Q: The target is an anti-sigma factor antagonist from Actinomycetota.

Target sequence: MRDTASKLDPTPVPPNVHSHLRVEVRSEPRATVLAVSGELDLASSPALEEALERVRESDPATLILDLRELVFIDSTGLSVLVKADQRARETGKRFGLVNGPSQVQRLLVLTGLTERLTMADTPEELLSGD

Starting nanobody binder, numbered sequentially along its chain: EVQLVESGGGLVQPGRSLTLSCAASGFTFPPLFMGWYRQAPGKQRELVAAILDDITNYADSVKGRFTISRDNAKNSIYLQMNSLRPEDTALYYCAAVAKGSSRTYWGQGTQVTVSS

Co-folded model of the target and the binder:
């Protein structure tokens, strides 16, 4: 979880290499977009889960996970994606992903997630539908 | 050594049922992903059904006819195939992705033949 204690604790411990996942949240007129960069794996998945939980507080009708800057994903990372999709289905919300580079997409194709998840090459393509 | 062993294939008439089993061994932790794939002659291997964590996914061509299940205590998955059709004829493979990894392991396959 991103720690808001920076007002009380000015010296956060620097993350090591597996904590170099960055999640940037952008509120756009038709969607909330989470842009994910770095490596999504066992060690870094909690950071994405925390970001998704914060976005839930605003309860956006459409959530987009942008994988274009993601360079690695493992099965733990995939579990986070599929659980976010399942939650959107259960709550009647739209959830889509912008395709990542080929090494990320290969695991998504193998596991069948590209056929389950709503994916496109740009955020605009995801928004062009209903 | 990691091993995936499929069983339960055979020759069956259209409209009948089969249950496939896949036993996984040699994993340090139970895999998060396990799934069934099939490859018919002259076609690419395709996903049939999978479980990732507790979430199941099915190919459209088998929805309503096939059911995947998992026994975590035995590190096994099963595929109940009902209302079999000739187009279900294929070599059926089990696959698993180790926990916390992108590495995929494959079994040797079990043949299912649906013919009158």
């Amino acid at each position: 979880m991103r720690d808001t204690a920076s007002k009380l604790d000015p010296t956060p411990v620097p993350p090591n290499v597996h904590s170099h996942l960055r999640v940037e949240v952008r509120s756009e007129p038709r969607a909330t977009v989470l842009a994910v960069s770095g490596e999504l794996d066992l060690a870094s998945s909690p950071a994405l889960e925390e970001a998704l939980e914060r976005v839930r507080e605003s309860d956006p009708a459409t959530l987009i996970l942008d994988l274009r800057e993601l360079v690695f994903i493992d099965s733990t990372g995939l579990s986070v994606l599929v659980k976010a999709d399942q939650r959107a289905r259960e709550t009647g919300k739209r959830f889509g992903l912008v395709n990542g580079p080929s090494q990320v997409q290969r695991l998504l194709v193998l596991t069948g997630l590209t056929e389950r998840l709503t994916m496109a090459d740009t955020p605009e393509e995801l928004l062009s539908g209903d | 050594e990691v091993q995936l062993v499929e069983s339960g294939g055979g020759l069956v008439q259209p409209g009948r049922s089969l249950t496939l089993s896949c036993a996984a061994s040699g994993f340090t932790f139970p895999p998060l992903f396990m799934g069934w794939y099939r490859q018919a002659p002259g076609k690419q291997r395709e996903l049939v059904a999978a479980i990732l964590d507790d979430i199941t996914n099915y190919a459209d061509s088998v929805k309503g006819r096939f059911t995947i299940s998992r026994d975590n205590a035995k590190n096994s998955i099963y595929l109940q195939m009902n209302s079999l059709r000739p187009e279900d004829t294929a070599l059926y493979y089990c696959a698993a992705v180790a926990k916390g990894s992108s590495r995929t392991y494959w079994g040797q396959g079990t043949q299912v033949t649906v013919s009158s």

A: All structures and binding outcomes here are computed rather than measured.

Q: The first mutant has histidine in place of the binder's Phe33, a CDR1 residue resting against target Thr111. What is the consequence for binding?

A: Greatly reduced binding is predicted. His33 leaves target Thr111 for Ser75, Leu78 and Ser79, hydrogen bonding to both serines, while binder Leu32 loses contact with target Ser75. The new bonds apparently cannot make up for the larger, nonpolar ring.

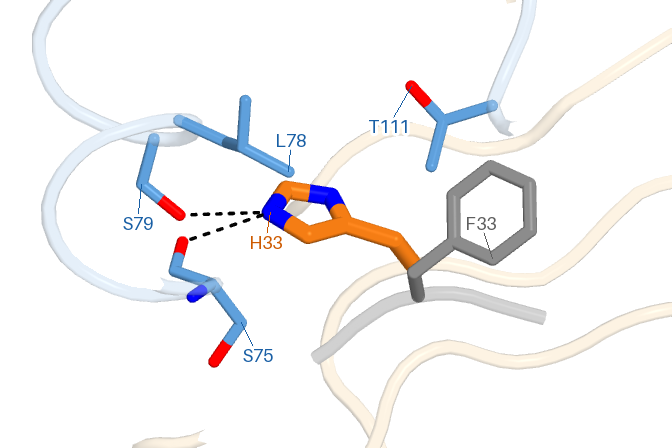
Histidine (orange) in place of binder Phe33 (gray), with target Ser75, Leu78, Ser79 and Thr111 in blue. Only one of the repeated predictions is pictured each time, with dashes for its possible hydrogen bonds; the text counts only contacts that most of the models share.

Q: Binder Asn57, in CDR2, lies against target Arg116. Could valine in its place boost binding?

A: No, it is expected to reduce binding. Valine keeps that contact, and binder Leu47 and Val97 reach target Gly112 and Leu107, but binder Gly100 loses its backbone hydrogen bond to target Ser75. A short, branched, nonpolar side chain may suit the arginine's surroundings poorly.

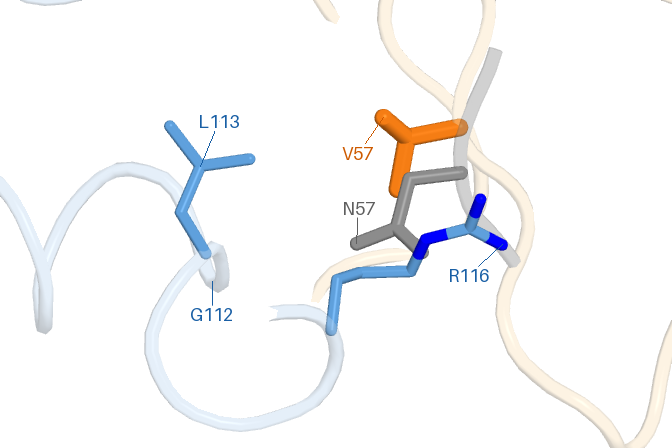
Valine in place of binder Asn57, with target Gly112, Leu113 and Arg116.

Q: Next come tryptophan in place of binder Asp53 and leucine in place of Ser101. The CDR2 aspartate hydrogen bonds to target Ser79 and forms a salt bridge with Lys83; the CDR3 serine bonds backbone to backbone with target Ser75. Is this an improvement on the template, the best design so far?

A: No, a large step backward is predicted. Trp53 still touches target Lys83 but loses both polar interactions, while binder Leu101 keeps the backbone bond. Losing the charge pair is a plausible cause, though neither replacement appears alone.

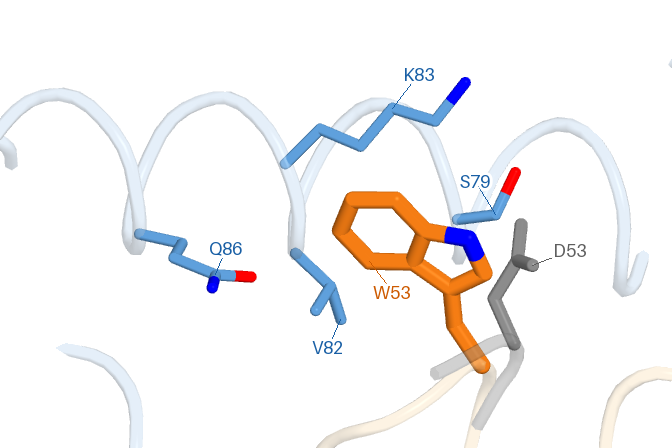
Tryptophan in place of binder Asp53, with target Ser79, Val82, Lys83 and Gln86.

Q: Rate aspartate in place of binder Phe33, the ring against target Thr111.

A: Harmful, by prediction. The binder adopts a different pose, with Asp33 forming a salt bridge to target Arg106. A charge probably fits the ring's old position poorly.

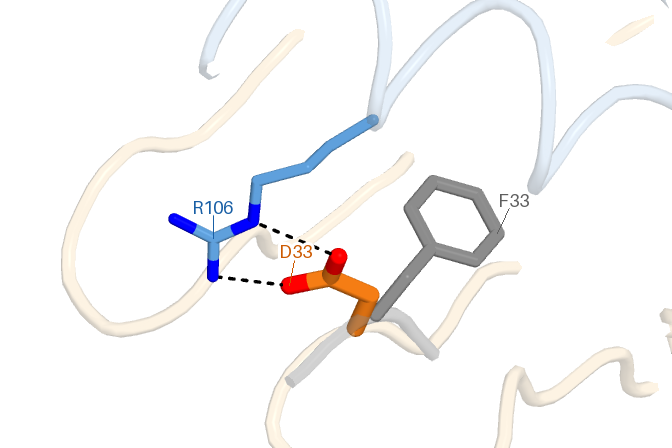
Aspartate in place of binder Phe33, with target Arg106 and the old binder overlaid on the new pose.

Q: What happens with alanine in place of binder Thr104, which contacts target Leu110 from CDR3?

A: Predicted binding improves, and this mutant becomes the template. Ala104 only grazes that leucine, while binder Gly100 gains a backbone hydrogen bond to target Thr76. The smaller side chain may let CDR3 settle more comfortably.

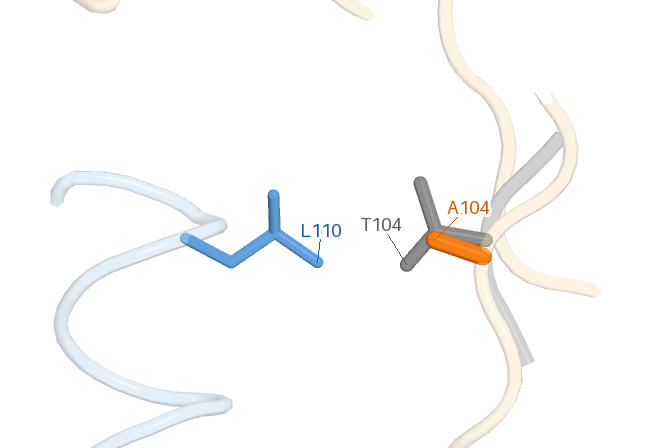
Alanine in place of binder Thr104, with target Leu110.

Q: Would glutamine in place of binder Phe33, still next to target Thr111, disrupt binding?

A: Yes, modelled binding is severely disrupted. Gln33 keeps that contact and binder Val97 reaches target Leu107, but the bond from binder Gly100 to target Thr76 disappears. A flexible, polar chain seems a poor substitute for a flat, nonpolar ring.

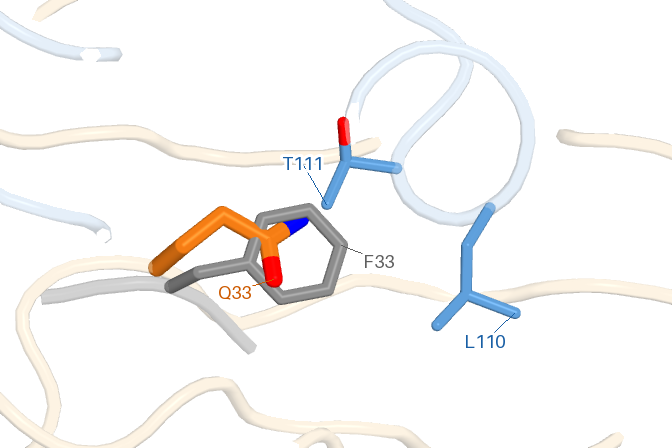
Glutamine in place of binder Phe33, with target Leu110 and Thr111.

Q: Take leucine in place of binder Phe33 together with tryptophan in place of Val97. The phenylalanine touches target Thr111, and the CDR3 valine only brushes target Ser75 and Leu110. Summarise the consequence.

A: Reduced binding is predicted. Leu33 meets target Ser75 and Thr111, and Trp97 meets target Leu107. However, binder Asp53 loses its hydrogen bond to target Ser79, and binder Ala98 and Gly100 lose theirs to target Ser75, the glycine turning to target Asp74. Binder Asp60 also nears the like-charged target Glu115. These shifts may outweigh the added packing, and either replacement could be responsible.

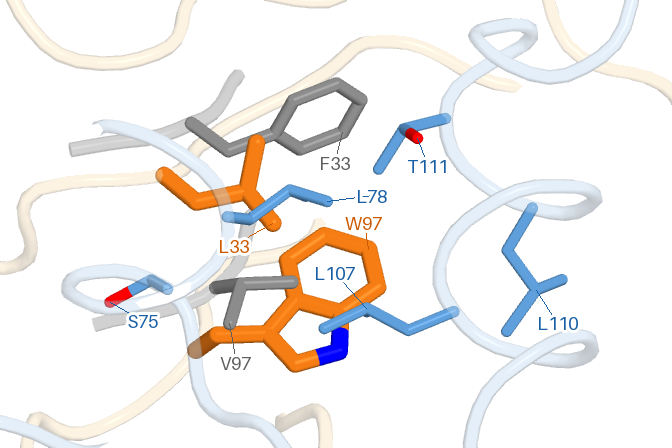
Leucine and tryptophan in place of binder Phe33 and Val97, with target Ser75, Leu107, Leu110 and Thr111.

Q: On the Ala104 template, could histidine in place of binder Phe33, beside target Thr111, boost binding?

A: No, it is again predicted to reduce binding. This time His33 stays against the threonine, so the contacts don't explain the loss. Its ring may be too small or too polar.

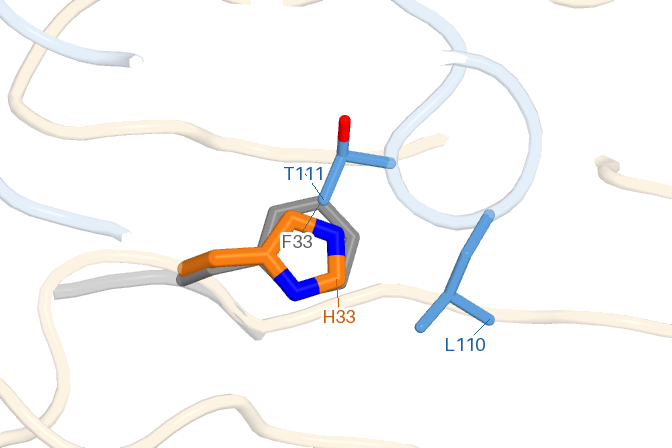
Histidine in place of binder Phe33, with target Leu110 and Thr111.

Q: Binder Leu32, in CDR1, leans on target Ser75, and binder Ser101 shares a backbone bond with that serine. Is isoleucine in place of both an improvement on the template?

A: No, it is a predicted step backward. Both contacts survive, but binder Gly100 loses its bond to target Thr76. Branching close to the backbone could disturb either loop; the two effects cannot be separated.

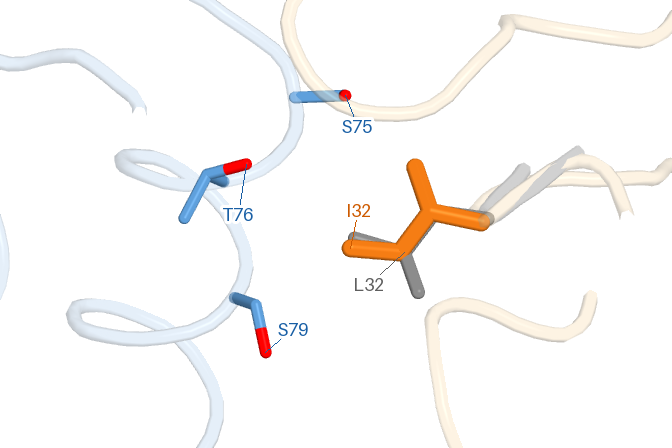
Isoleucine in place of binder Leu32, with target Ser75, Thr76 and Ser79.

Q: Rate serine in place of binder Phe29 with tyrosine in place of Phe33. The former, in CDR1, makes no lasting target contact; the latter touches target Thr111.

A: Neutral, by prediction, so the template stays. Ser29 makes no lasting contact either, and Tyr33 still meets the threonine. Tyrosine probably preserves what the six-membered ring provides, although the replacements could be offsetting each other.

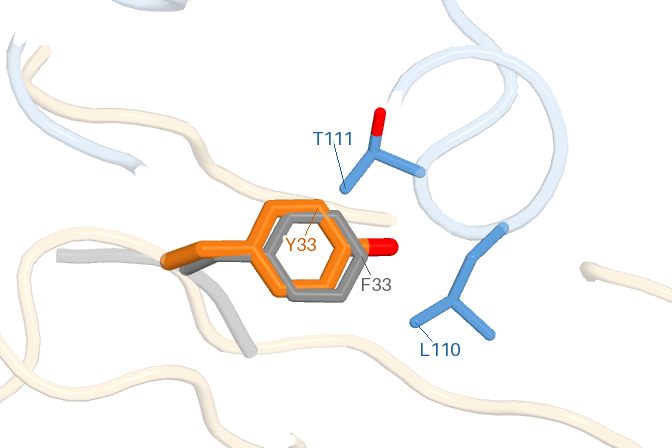
Tyrosine in place of binder Phe33, with target Leu110 and Thr111.

Q: What happens with valine in place of binder Phe33 at the contact with target Thr111?

A: Computed binding gets much weaker. Val33 still touches the threonine, so the contacts offer no explanation. Being nonpolar is apparently insufficient without the ring's size and shape.

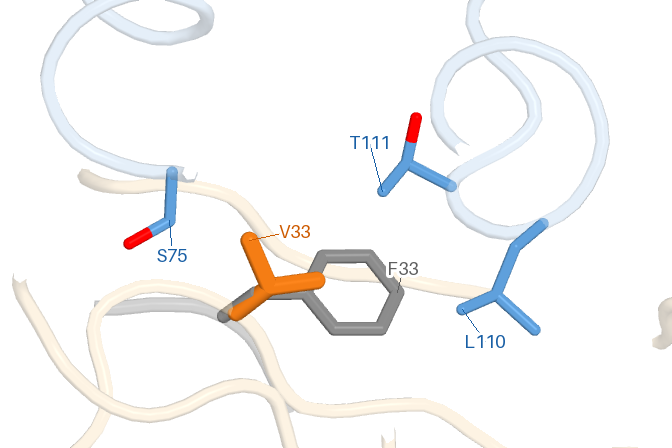
Valine in place of binder Phe33, with target Ser75, Leu110 and Thr111.

Q: Binder Leu52, in CDR2, nestles among target Leu78, Ser79, Val82 and Leu113. Would valine in its place disrupt binding?

A: Yes, a large loss is predicted. Val52 reaches only target Val82. The shorter chain probably leaves this mostly hydrophobic, helical patch underfilled.

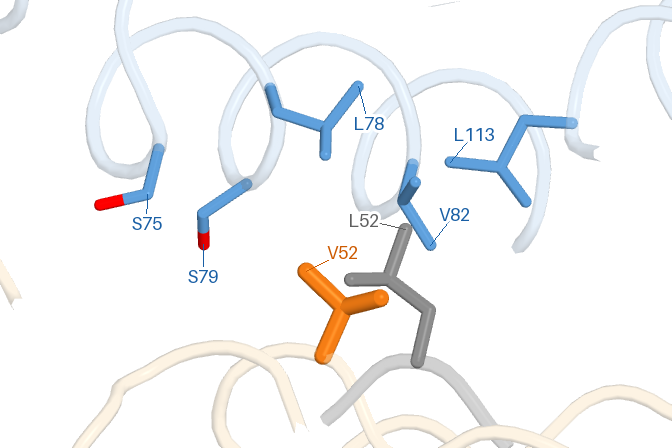
Valine in place of binder Leu52, with target Leu78, Ser79, Val82 and Leu113.

Q: Summarise the effect of tyrosine in place of binder Ile55, which contacts target Val82 and Gln86 from CDR2.

A: Essentially unaltered binding is expected, and the template keeps isoleucine. Tyr55 touches target Val82, Leu113 and Arg116, hydrogen bonding to the arginine. Meanwhile, binder Leu52 loses target Val82, and binder Gly100 loses its bonds to target Ser75 and Thr76. Gains and losses seem to cancel.

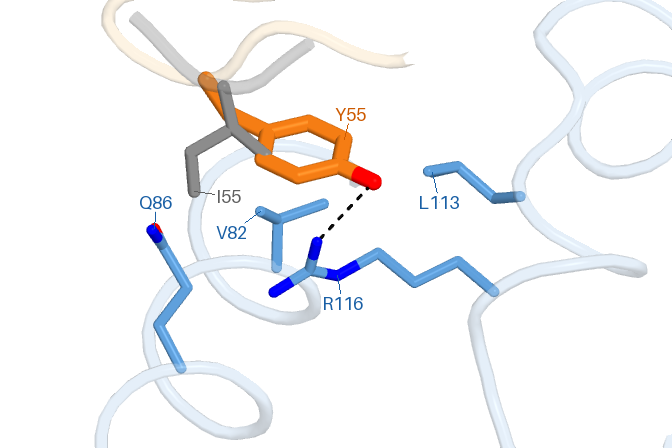
Tyrosine in place of binder Ile55, with target Val82, Gln86, Leu113 and Arg116.

Q: Binder Thr56, in CDR2, scarcely reaches target Arg116. Could proline in its place boost binding?

A: Yes, it is predicted to, and Pro56 joins Ala104 in the template. Its backbone hydrogen bonds to the arginine, while binder Asp53 and Ile55 gain packing against target Ser79 and Lys83, respectively. Proline restricts backbone rotation and may hold CDR2 in a suitable shape.

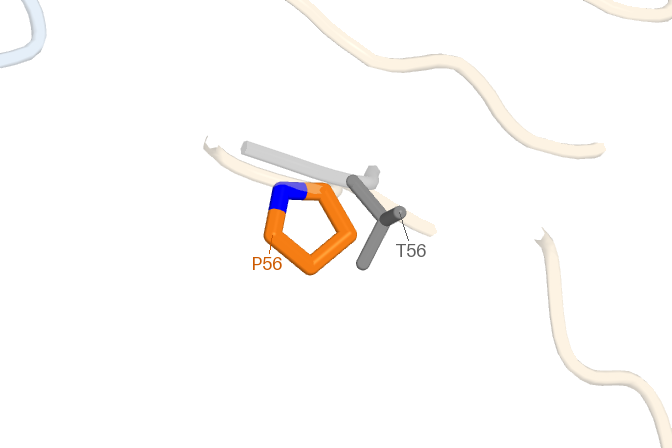
Proline in place of binder Thr56.

Q: Consider tyrosine in place of binder Asn57 with glycine in place of Ala98. The asparagine now bonds to the backbone of target Gly112 and touches Arg116; the CDR3 alanine's backbone bonds to target Ser75. Does this improve on the template?

A: Yes, an improvement is predicted, and both are kept. Tyr57 hydrogen bonds to the backbone of target Thr111 and lies against Leu113 and Arg116, while binder Gly98 retains its backbone bond. Tyrosine's ring and hydroxyl plausibly suit this mixed surface, but glycine's flexibility could also contribute, so neither earns sole credit.

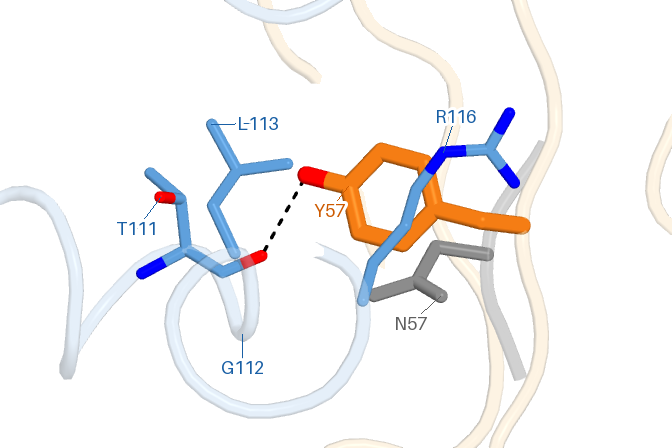
Tyrosine in place of binder Asn57, with target Thr111, Gly112, Leu113 and Arg116.

Q: Which design is best overall?

A: The one carrying Pro56, Tyr57, Gly98 and Ala104. It is predicted to bind far better than the start, with a confidently modelled interface.

Its sequence is: EVQLVESGGGLVQPGRSLTLSCAASGFTFPPLFMGWYRQAPGKQRELVAAILDDIPYYADSVKGRFTISRDNAKNSIYLQMNSLRPEDTALYYCAAVGKGSSRAYWGQGTQVTVSS

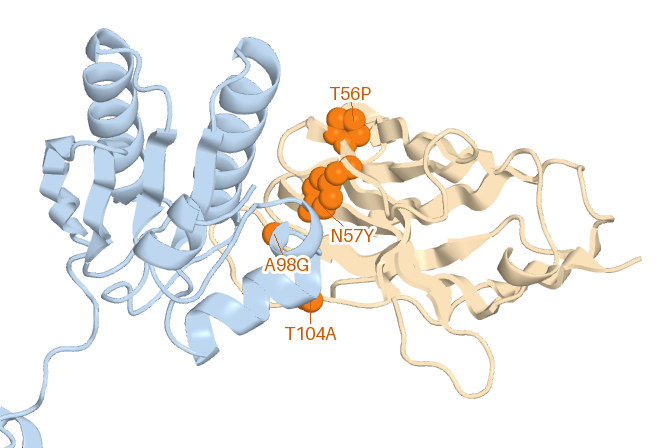
The final complex, with the target pale blue, the binder pale orange and side chains that differ from the start as orange spheres.

Q: What does this target want from a binder?

A: The predictions favor a six-membered aromatic ring at binder position 33, against target Thr111: phenylalanine, or possibly tyrosine. In CDR2, they favor leucine's reach at 52 for target Leu78 and Val82, and probably aspartate at 53 for target Ser79 and Lys83. Binder position 55 accepts isoleucine or tyrosine, and 56 favors proline. Tyrosine at 57, facing target Leu113 and Arg116, does well together with glycine at 98.

CDR3 holds target Ser75 and Thr76 through backbone bonds and favors a small alanine at 104. The binder's framework Tyr37 and Trp106 cover target Leu110, though no mutant tests them.

The predictions argue against smaller or charged side chains at binder position 33, valine at 52 or 57, and probably trading the salt bridge at 53 for bulk. They also suggest weighing each new contact against the packing and hydrogen bonds it displaces.